# Shaping a minibinder for a Sphingomonas DUF4879 protein

A proline set within a β-strand distinguishes this site on the DUF4879 domain-containing protein from Sphingomonas. Loops bearing alanines and isoleucines make up much of the remaining surface.

Target sequence: MRPFIPFVVLLATAALADTAPPLSGVAIVSVASPQAGAEPIAPRQTETQRRHAPGPVTVTVEEAGIGGARLTMIDGAARTLPSTTRPLCGPQRAAGACRTGESIAGLEITYRLTGVASGQTFTFRDRSASGPGAPIDTAITIR

Starting binder, 65 residues: MKIIRYVEVRNKNNELVKVYFEADPNDKPFLIELDVDGEPHYLLIVKKEDGTLKQYYIDGDGEII

Co-folded model of the target and the binder:
Amino acid sequence: MRPFIPFVVLLATAALADTAPPLSGVAIVSVASPQAGAEPIAPRQTETQRRHAPGPVTVTVEEAGIGGARLTMIDGAARTLPSTTRPLCGPQRAAGACRTGESIAGLEITYRLTGVASGQTFTFRDRSASGPGAPIDTAITIR
Amino acid sequence: MKIIRYVEVRNKNNELVKVYFEADPNDKPFLIELDVDGEPHYLLIVKKEDGTLKQYYIDGDGEII
Repeated sequence: MRPFIPFVVLLATAALADTAPPLSGVAIVSVASPQAGAEPIAPRQTETQRRHAPGPVTVTVEEAGIGGARLTMIDGAARTLPSTTRPLCGPQRAAGACRTGESIAGLEITYRLTGVASGQTFTFRDRSASGPGAPIDTAITIR
Repeated sequence: MKIIRYVEVRNKNNELVKVYFEADPNDKPFLIELDVDGEPHYLLIVKKEDGTLKQYYIDGDGEII
């Protein structure tokens, strides 16, 4: 039985599986542009304080938990936007590579927006991957 | 009854790697691609029939850690 096929697969799979948290929150945490630099976005802030538009803008969203139905909108119209995603690792939600045995608590997603005019509103919506649930939205009006 | 399934990912050298994991027949896996300092990592999410989620972190070599 020992010199057999599945020993490596069973070892790797059994040792590393963990439970992923359902999506419980989303927040826009940063808006950045070449003209205004990176602006941190406070909880409940609905409009940028700096003038980032017109021009390219990046918007960073943090998710608590794991979503499965991301949607991004500009002025209520769906847009496919290029993005990069970093894991938020462990209970402190530290961005970067997770350590061995550390589970992902959420995601940091940075969207690149082109052609943004002053006064347009970016909206991020997602739903938990773990089952049916209400969507969770966050939005920011970009000056 | 557990079965062995796999997903395919691109490792940090842009090579296809099969990542194997133990699953139930009705499990629904999906991948989230991650950018870790310019290196591709992945989160493999496996949705169980009862709605719970299992996660596997796949590093830049295509290995579960």

The structures and binding effects described here all come from prediction, and none has been measured. Each candidate is a mutation of the template, meaning the best design at that point, and is compared with it.

## Leu34Phe

Leu34Phe brings a large predicted loss. The leucine, on the binder's third strand, rests against target Thr85 and Pro87, whereas the mutant cannot be placed reliably. A rigid aromatic ring may be too bulky here.

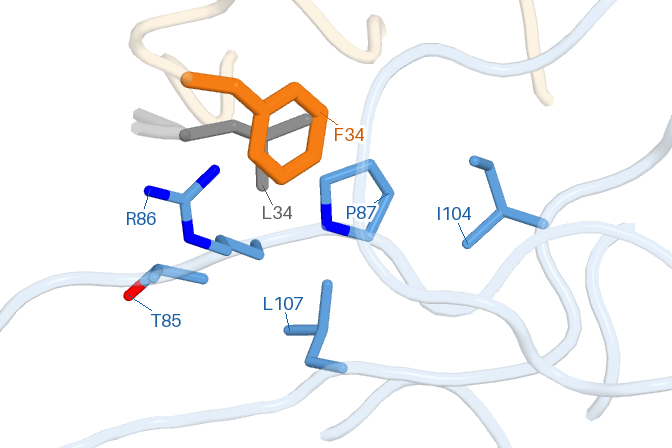
Leu34Phe near target Thr85 and Pro87, with the old side chain gray, the new one orange and target residues blue. In every panel, a dashed line is a polar contact in that particular model; the text follows the consensus of the predictions, so the two can differ.

## Leu53Asn

Leu53Asn is expected to be a much weaker binder. On the binder's fifth strand, Leu53 hydrogen-bonds backbone to backbone with target Ala20 and nestles against Ala20, Ala129 and Ser130. Asparagine yields no dependable complex, perhaps because an amide replaces that hydrophobic contact poorly.

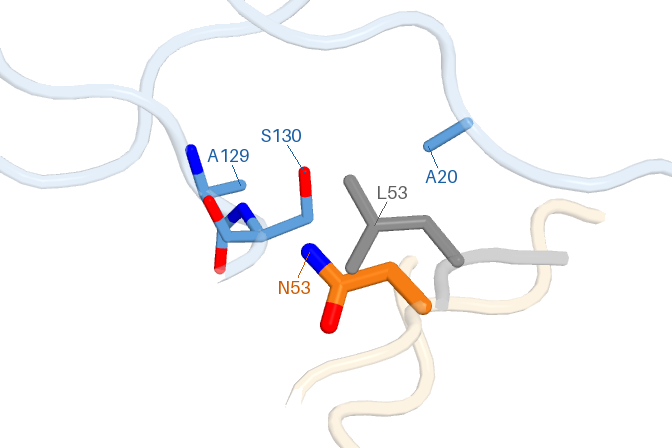
Leu53Asn beside target Ala20, Ala129 and Ser130.

## Gln55Arg

Gln55Arg also gives a large predicted loss. Further along the fifth strand, Gln55 pairs its backbone with target Asp18, touches Asp18 and Ala20, and hydrogen-bonds to the Thr19 backbone. The mutant's placement is uncertain; arginine may be too long to reproduce this fit.

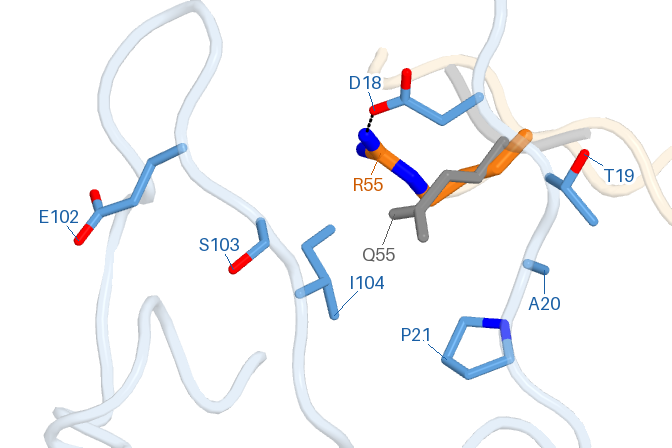
Gln55Arg with target Asp18, Thr19 and Ala20.

## Tyr56Val

Tyr56Val produces a predicted gain and becomes the template. The tyrosine touches target Ala17, while valine meets Ala14 instead. The binder's second strand joins in, with Tyr20 forming a backbone hydrogen bond to target Ala14 and Phe21 contacting target Ala14 and Leu16. Removing the ring plausibly lets this target loop settle against the binder.

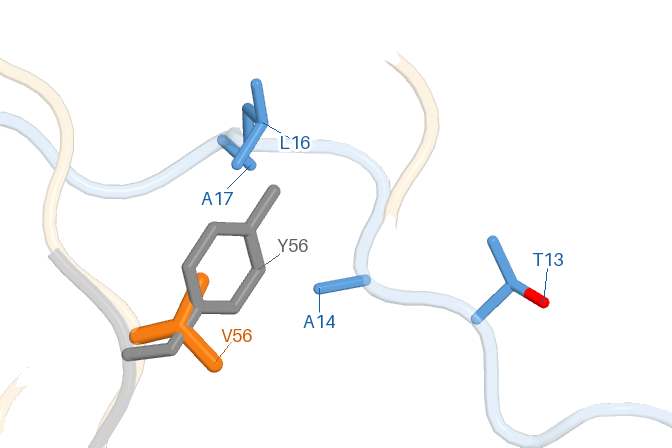
Tyr56Val near target Ala14, Leu16 and Ala17.

## Val36Ile

Val36Ile leaves predicted binding essentially unchanged, so the template stays. Either side chain, on the third strand, lies against target Pro87 and Ala97, and the added carbon finds no new partner. Elsewhere, binder Gln55 loses its packing with target Thr19, as does binder Tyr57 with target Cys98.

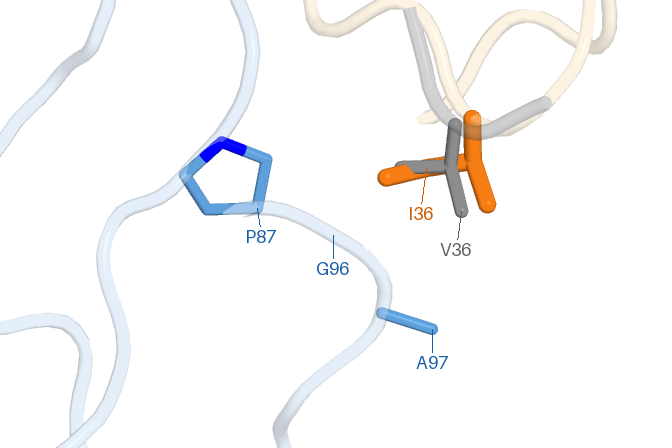
Val36Ile beside target Pro87, Gly96 and Ala97.

## Lys47Gln

Lys47Gln is expected to be a far weaker binder. From the fourth strand, the lysine hydrogen-bonds to the backbone of target Ala129 and leans on Ser130. Glutamine, shorter and uncharged, may be unable to do the same, though no trustworthy pose is available to check.

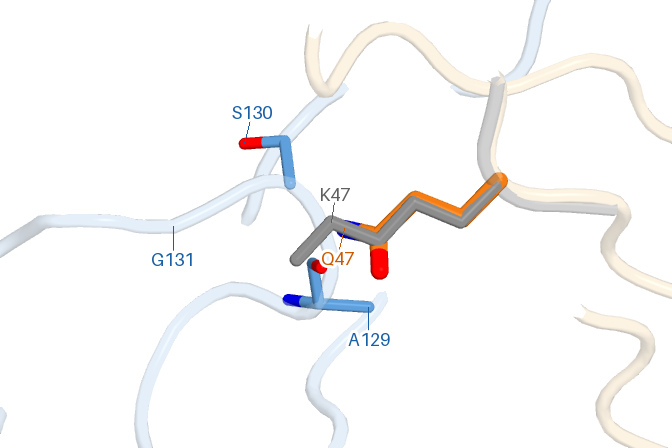
Lys47Gln, laid onto the earlier design's pose, near target Ala129 and Ser130.

## Ile32Gln

With Ile32Gln comes a large predicted loss. This third-strand position trades hydrophobic contact with target Leu107 for hydrogen bonds to target Arg70 and the Gly67 backbone. The binder shifts, picking up some contacts but losing those of its Tyr20 and Phe21. The new polar bonds apparently cannot compensate.

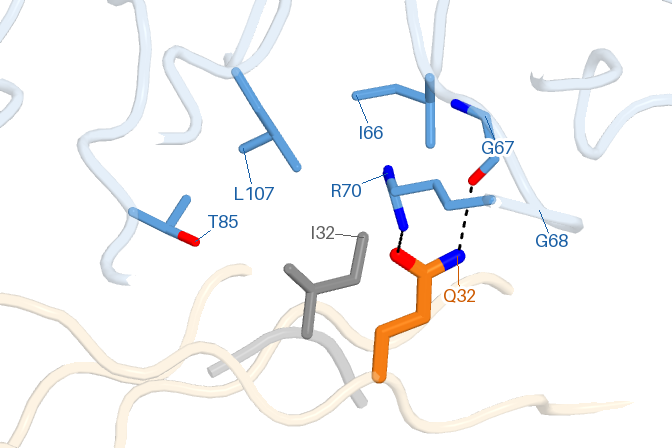
Ile32Gln among target Gly67, Arg70 and Leu107.

## Gln55Glu

Gln55Glu causes a large predicted loss despite preserving side-chain shape. In this template, glutamine hydrogen-bonds to the backbones of target Thr19 and Ile104. Glutamate loses both bonds, gains others to target Ser103 and the Ala17 backbone, and brings negative charge close to target Asp18. Repulsion and the missing amide donor probably both matter. Contacts from binder Phe21 and Tyr57 also fall away.

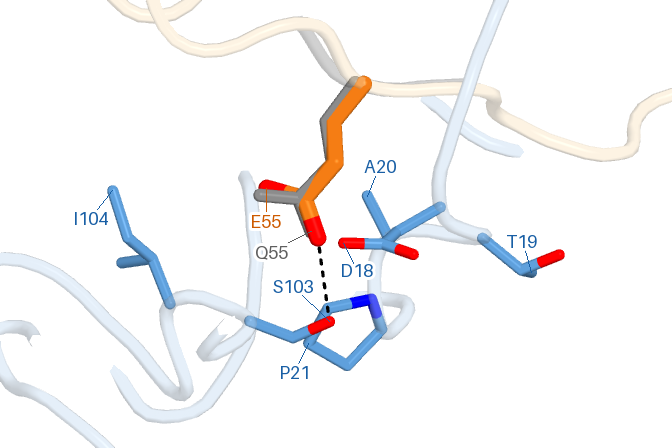
Gln55Glu with target Asp18, Thr19, Ser103 and Ile104.

## Tyr20Val

Tyr20Val is expected to be a weaker binder. The backbone hydrogen bond to target Ala14 disappears, valine only grazes target Ala12 and Thr13, and neighboring binder Phe21 lets go of Ala14. The larger side chain may help hold the target loop in register.

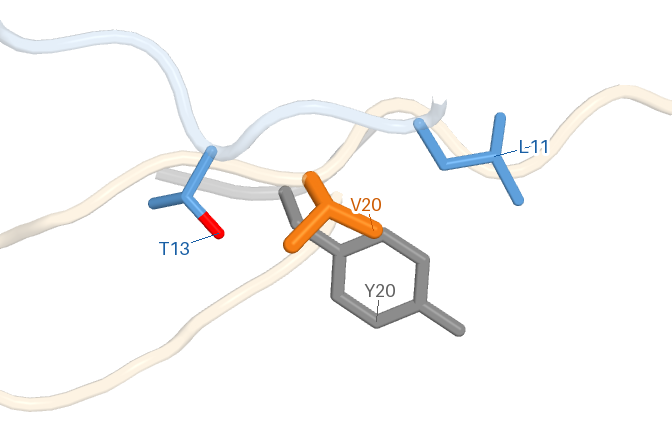
Tyr20Val near target Leu11 and Thr13.

## Leu43Gln

For Leu43Gln, the predicted loss is large. Both side chains reach from the fourth strand to target Ile104, so the contacts do not explain it. One possibility is the cost of burying a polar amide against a hydrophobic neighbor.

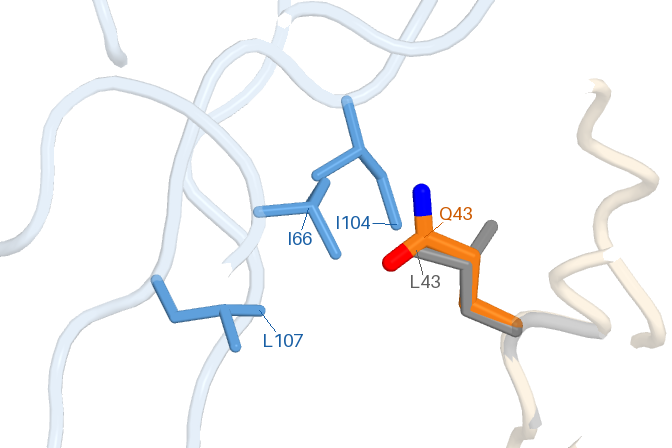
Leu43Gln near target Ile66, Ile104 and Leu107.

## Leu34Pro

Leu34Pro leads to a large predicted loss. Where leucine meets target Thr85 and Pro87, proline gives no credible binding arrangement. Its constrained backbone, lacking an amide hydrogen, could distort the strand just where binder Asp35 pairs with the target.

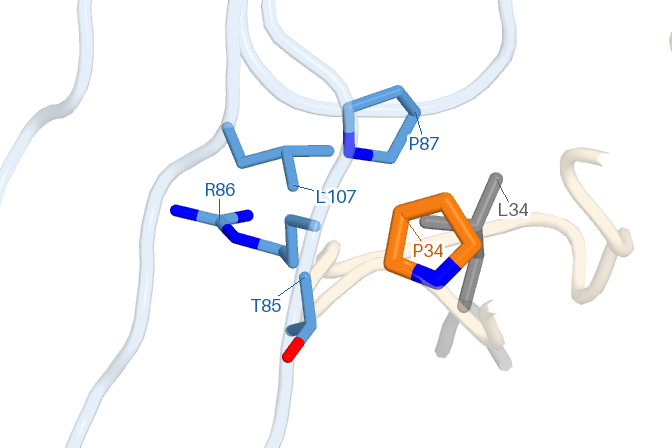
Leu34Pro, laid onto the earlier design's pose, beside target Thr85 and Pro87.

## Asp35Gly

Asp35Gly registers a predicted loss. The backbone hydrogen bond to target Thr85 survives, leaving no obvious cause in the contacts. Glycine's flexibility may make the paired strand less stable.

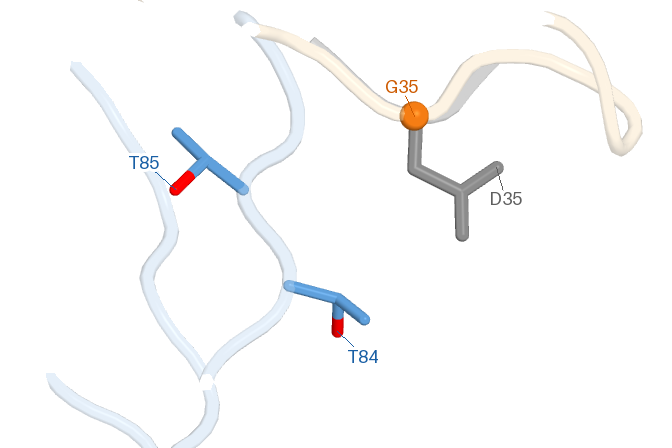
Asp35Gly alongside target Thr84 and Thr85.

## Leu53Asn with Val56 present

On the Val56 template, Leu53Asn is again expected to be a much weaker binder. This time there is a pose to inspect: asparagine keeps the backbone bond to target Ala20 and adds a bond to the Ala129 backbone, but stops packing against either alanine. Binder Gly51 and Leu43 gain contacts while Tyr20 and Phe21 lose theirs. Hydrophobic fit seems worth more here than extra hydrogen bonding.

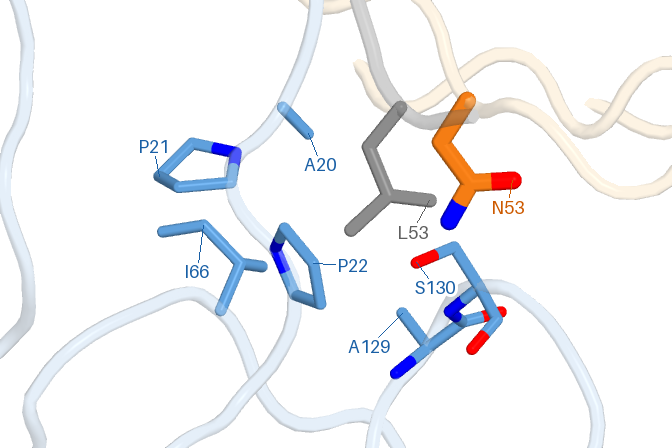
Leu53Asn among target Ala20, Ala129 and Ser130.

## Leu53Phe

Leu53Phe carries a large predicted loss, and the complex cannot be modelled with assurance. Taken with the asparagine results, this suggests that the space between target Ala20, Ala129 and Ser130 needs leucine's size and shape as well as its nonpolar character.

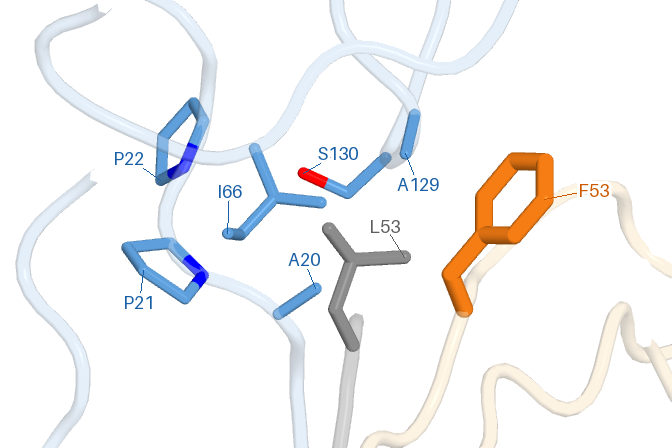
Leu53Phe near target Ala20, Ala129 and Ser130.

## Leu43Ala

Leu43Ala is expected to be a stronger binder and takes over as the template. Alanine only brushes target Ile104, which leucine contacts fully, but binder Ile32 now reaches target Ile66 and binder Gln55 meets target Ser103. A small side chain may let the surfaces close up, whereas glutamine keeps the bulk and adds polarity.

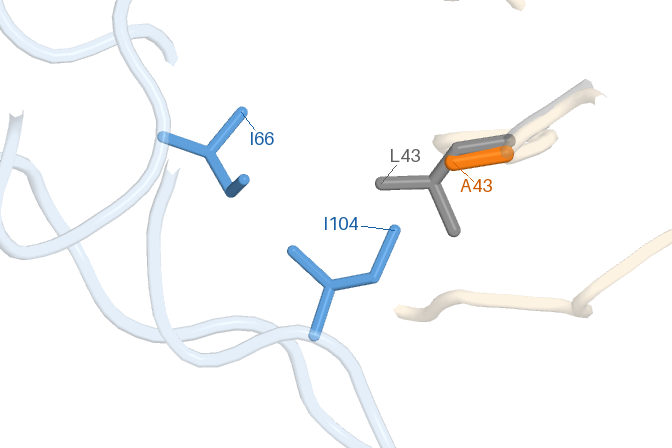
Leu43Ala beside target Ile66 and Ile104.

## Val36Ile with Ala43 present

On this template, Val36Ile delivers a predicted gain and is carried forward. Isoleucine keeps the contacts with target Pro87 and Ala97 and extends to Gly96. Only Leu43Ala separates this from the earlier neutral result, so the trimmed side chain may allow a seating in which the extra carbon is useful.

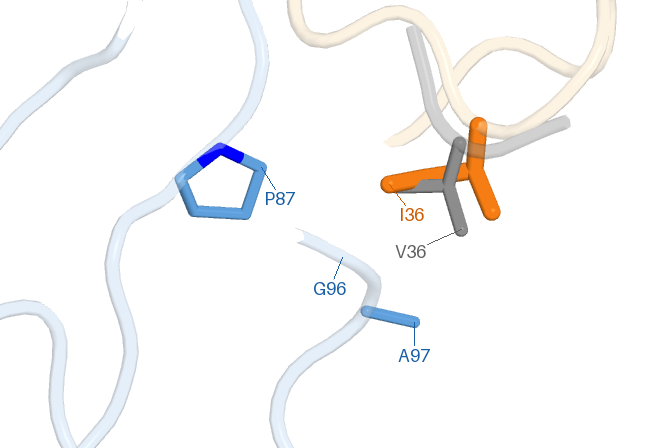
Val36Ile against target Pro87, Gly96 and Ala97.

## Gln55Leu

Gln55Leu incurs a large predicted loss, with no reliable placement. The template's glutamine lies among target Asp18, Thr19, Ala20, Ser103 and Ile104, hydrogen-bonding to the Thr19 and Ile104 backbones. Leucine's side chain cannot make such bonds. Together with arginine and glutamate, it points to a need for a neutral amide.

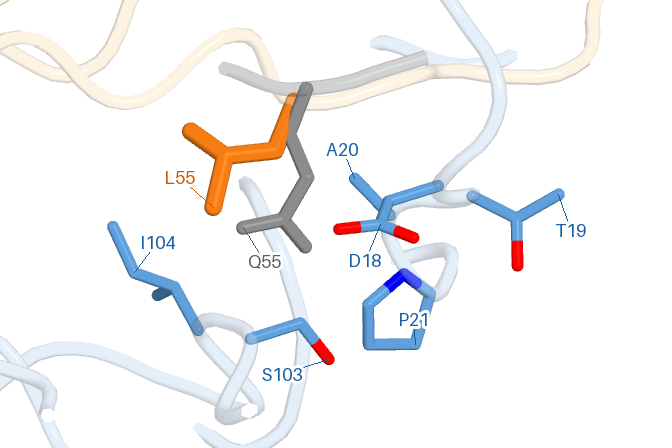
Gln55Leu, laid onto the earlier design's pose, near target Asp18, Thr19 and Ile104.

## Leu34Ala

Leu34Ala is expected to be a far weaker binder. Leucine sits against target Pro87, while alanine merely skims Thr85 through Pro87. Binder Ile36 also loses Pro87, and binder Tyr20 and Val56 lose target Leu11 and Ala14, respectively. Alanine seems too small here, just as phenylalanine seems too large.

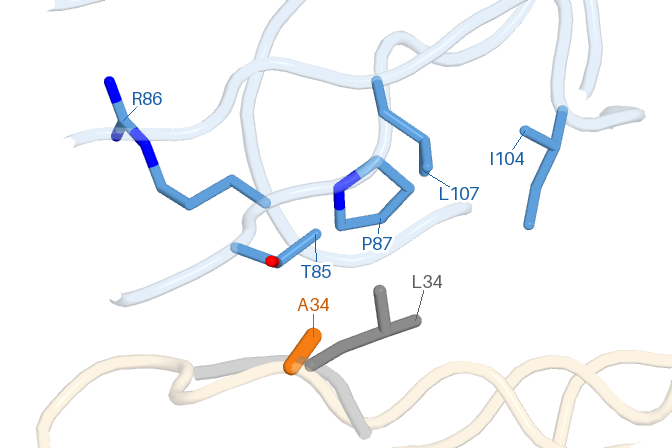
Leu34Ala beside target Thr85, Arg86 and Pro87.

## The final design

The best design is Val36Ile/Leu43Ala/Tyr56Val. It shows a large predicted gain over the start, and its interface is modelled with confidence.

Final sequence: MKIIRYVEVRNKNNELVKVYFEADPNDKPFLIELDIDGEPHYALIVKKEDGTLKQVYIDGDGEII

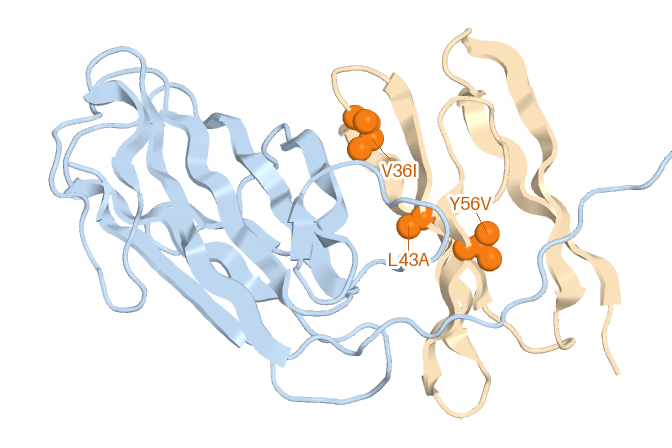
The whole final complex, with the target pale blue, the binder pale orange and side chains that differ from the start as orange spheres.

## What this target wants from a binder

The predictions favor backbone pairing at several places: binder Asp35 with target Thr85, binder Leu53 and Gln55 with target Ala20 and Asp18, and binder Tyr20 and Glu22 with target Ala14.

Around this framework they favor well-fitted aliphatic side chains. Binder Ile32 covers target Ile66 and Leu107, binder Leu34 and Ile36 meet target Pro87, and binder Leu53 fits between target Ala20 and Ala129. The favored polar groups address the target's backbone: the Gln55 amide at target Thr19 and Ile104, and Lys47 at target Ala129. Less bulk is preferred at binder positions 43 and 56, where alanine and valine appear to make room for other contacts, while position 20 does better with tyrosine than valine.

The predictions argue against polar amides at binder positions 32, 43 and 53, phenylalanine at 34 or 53, proline or alanine at 34, glycine at 35, glutamine at 47, and a charged or purely hydrophobic replacement at 55.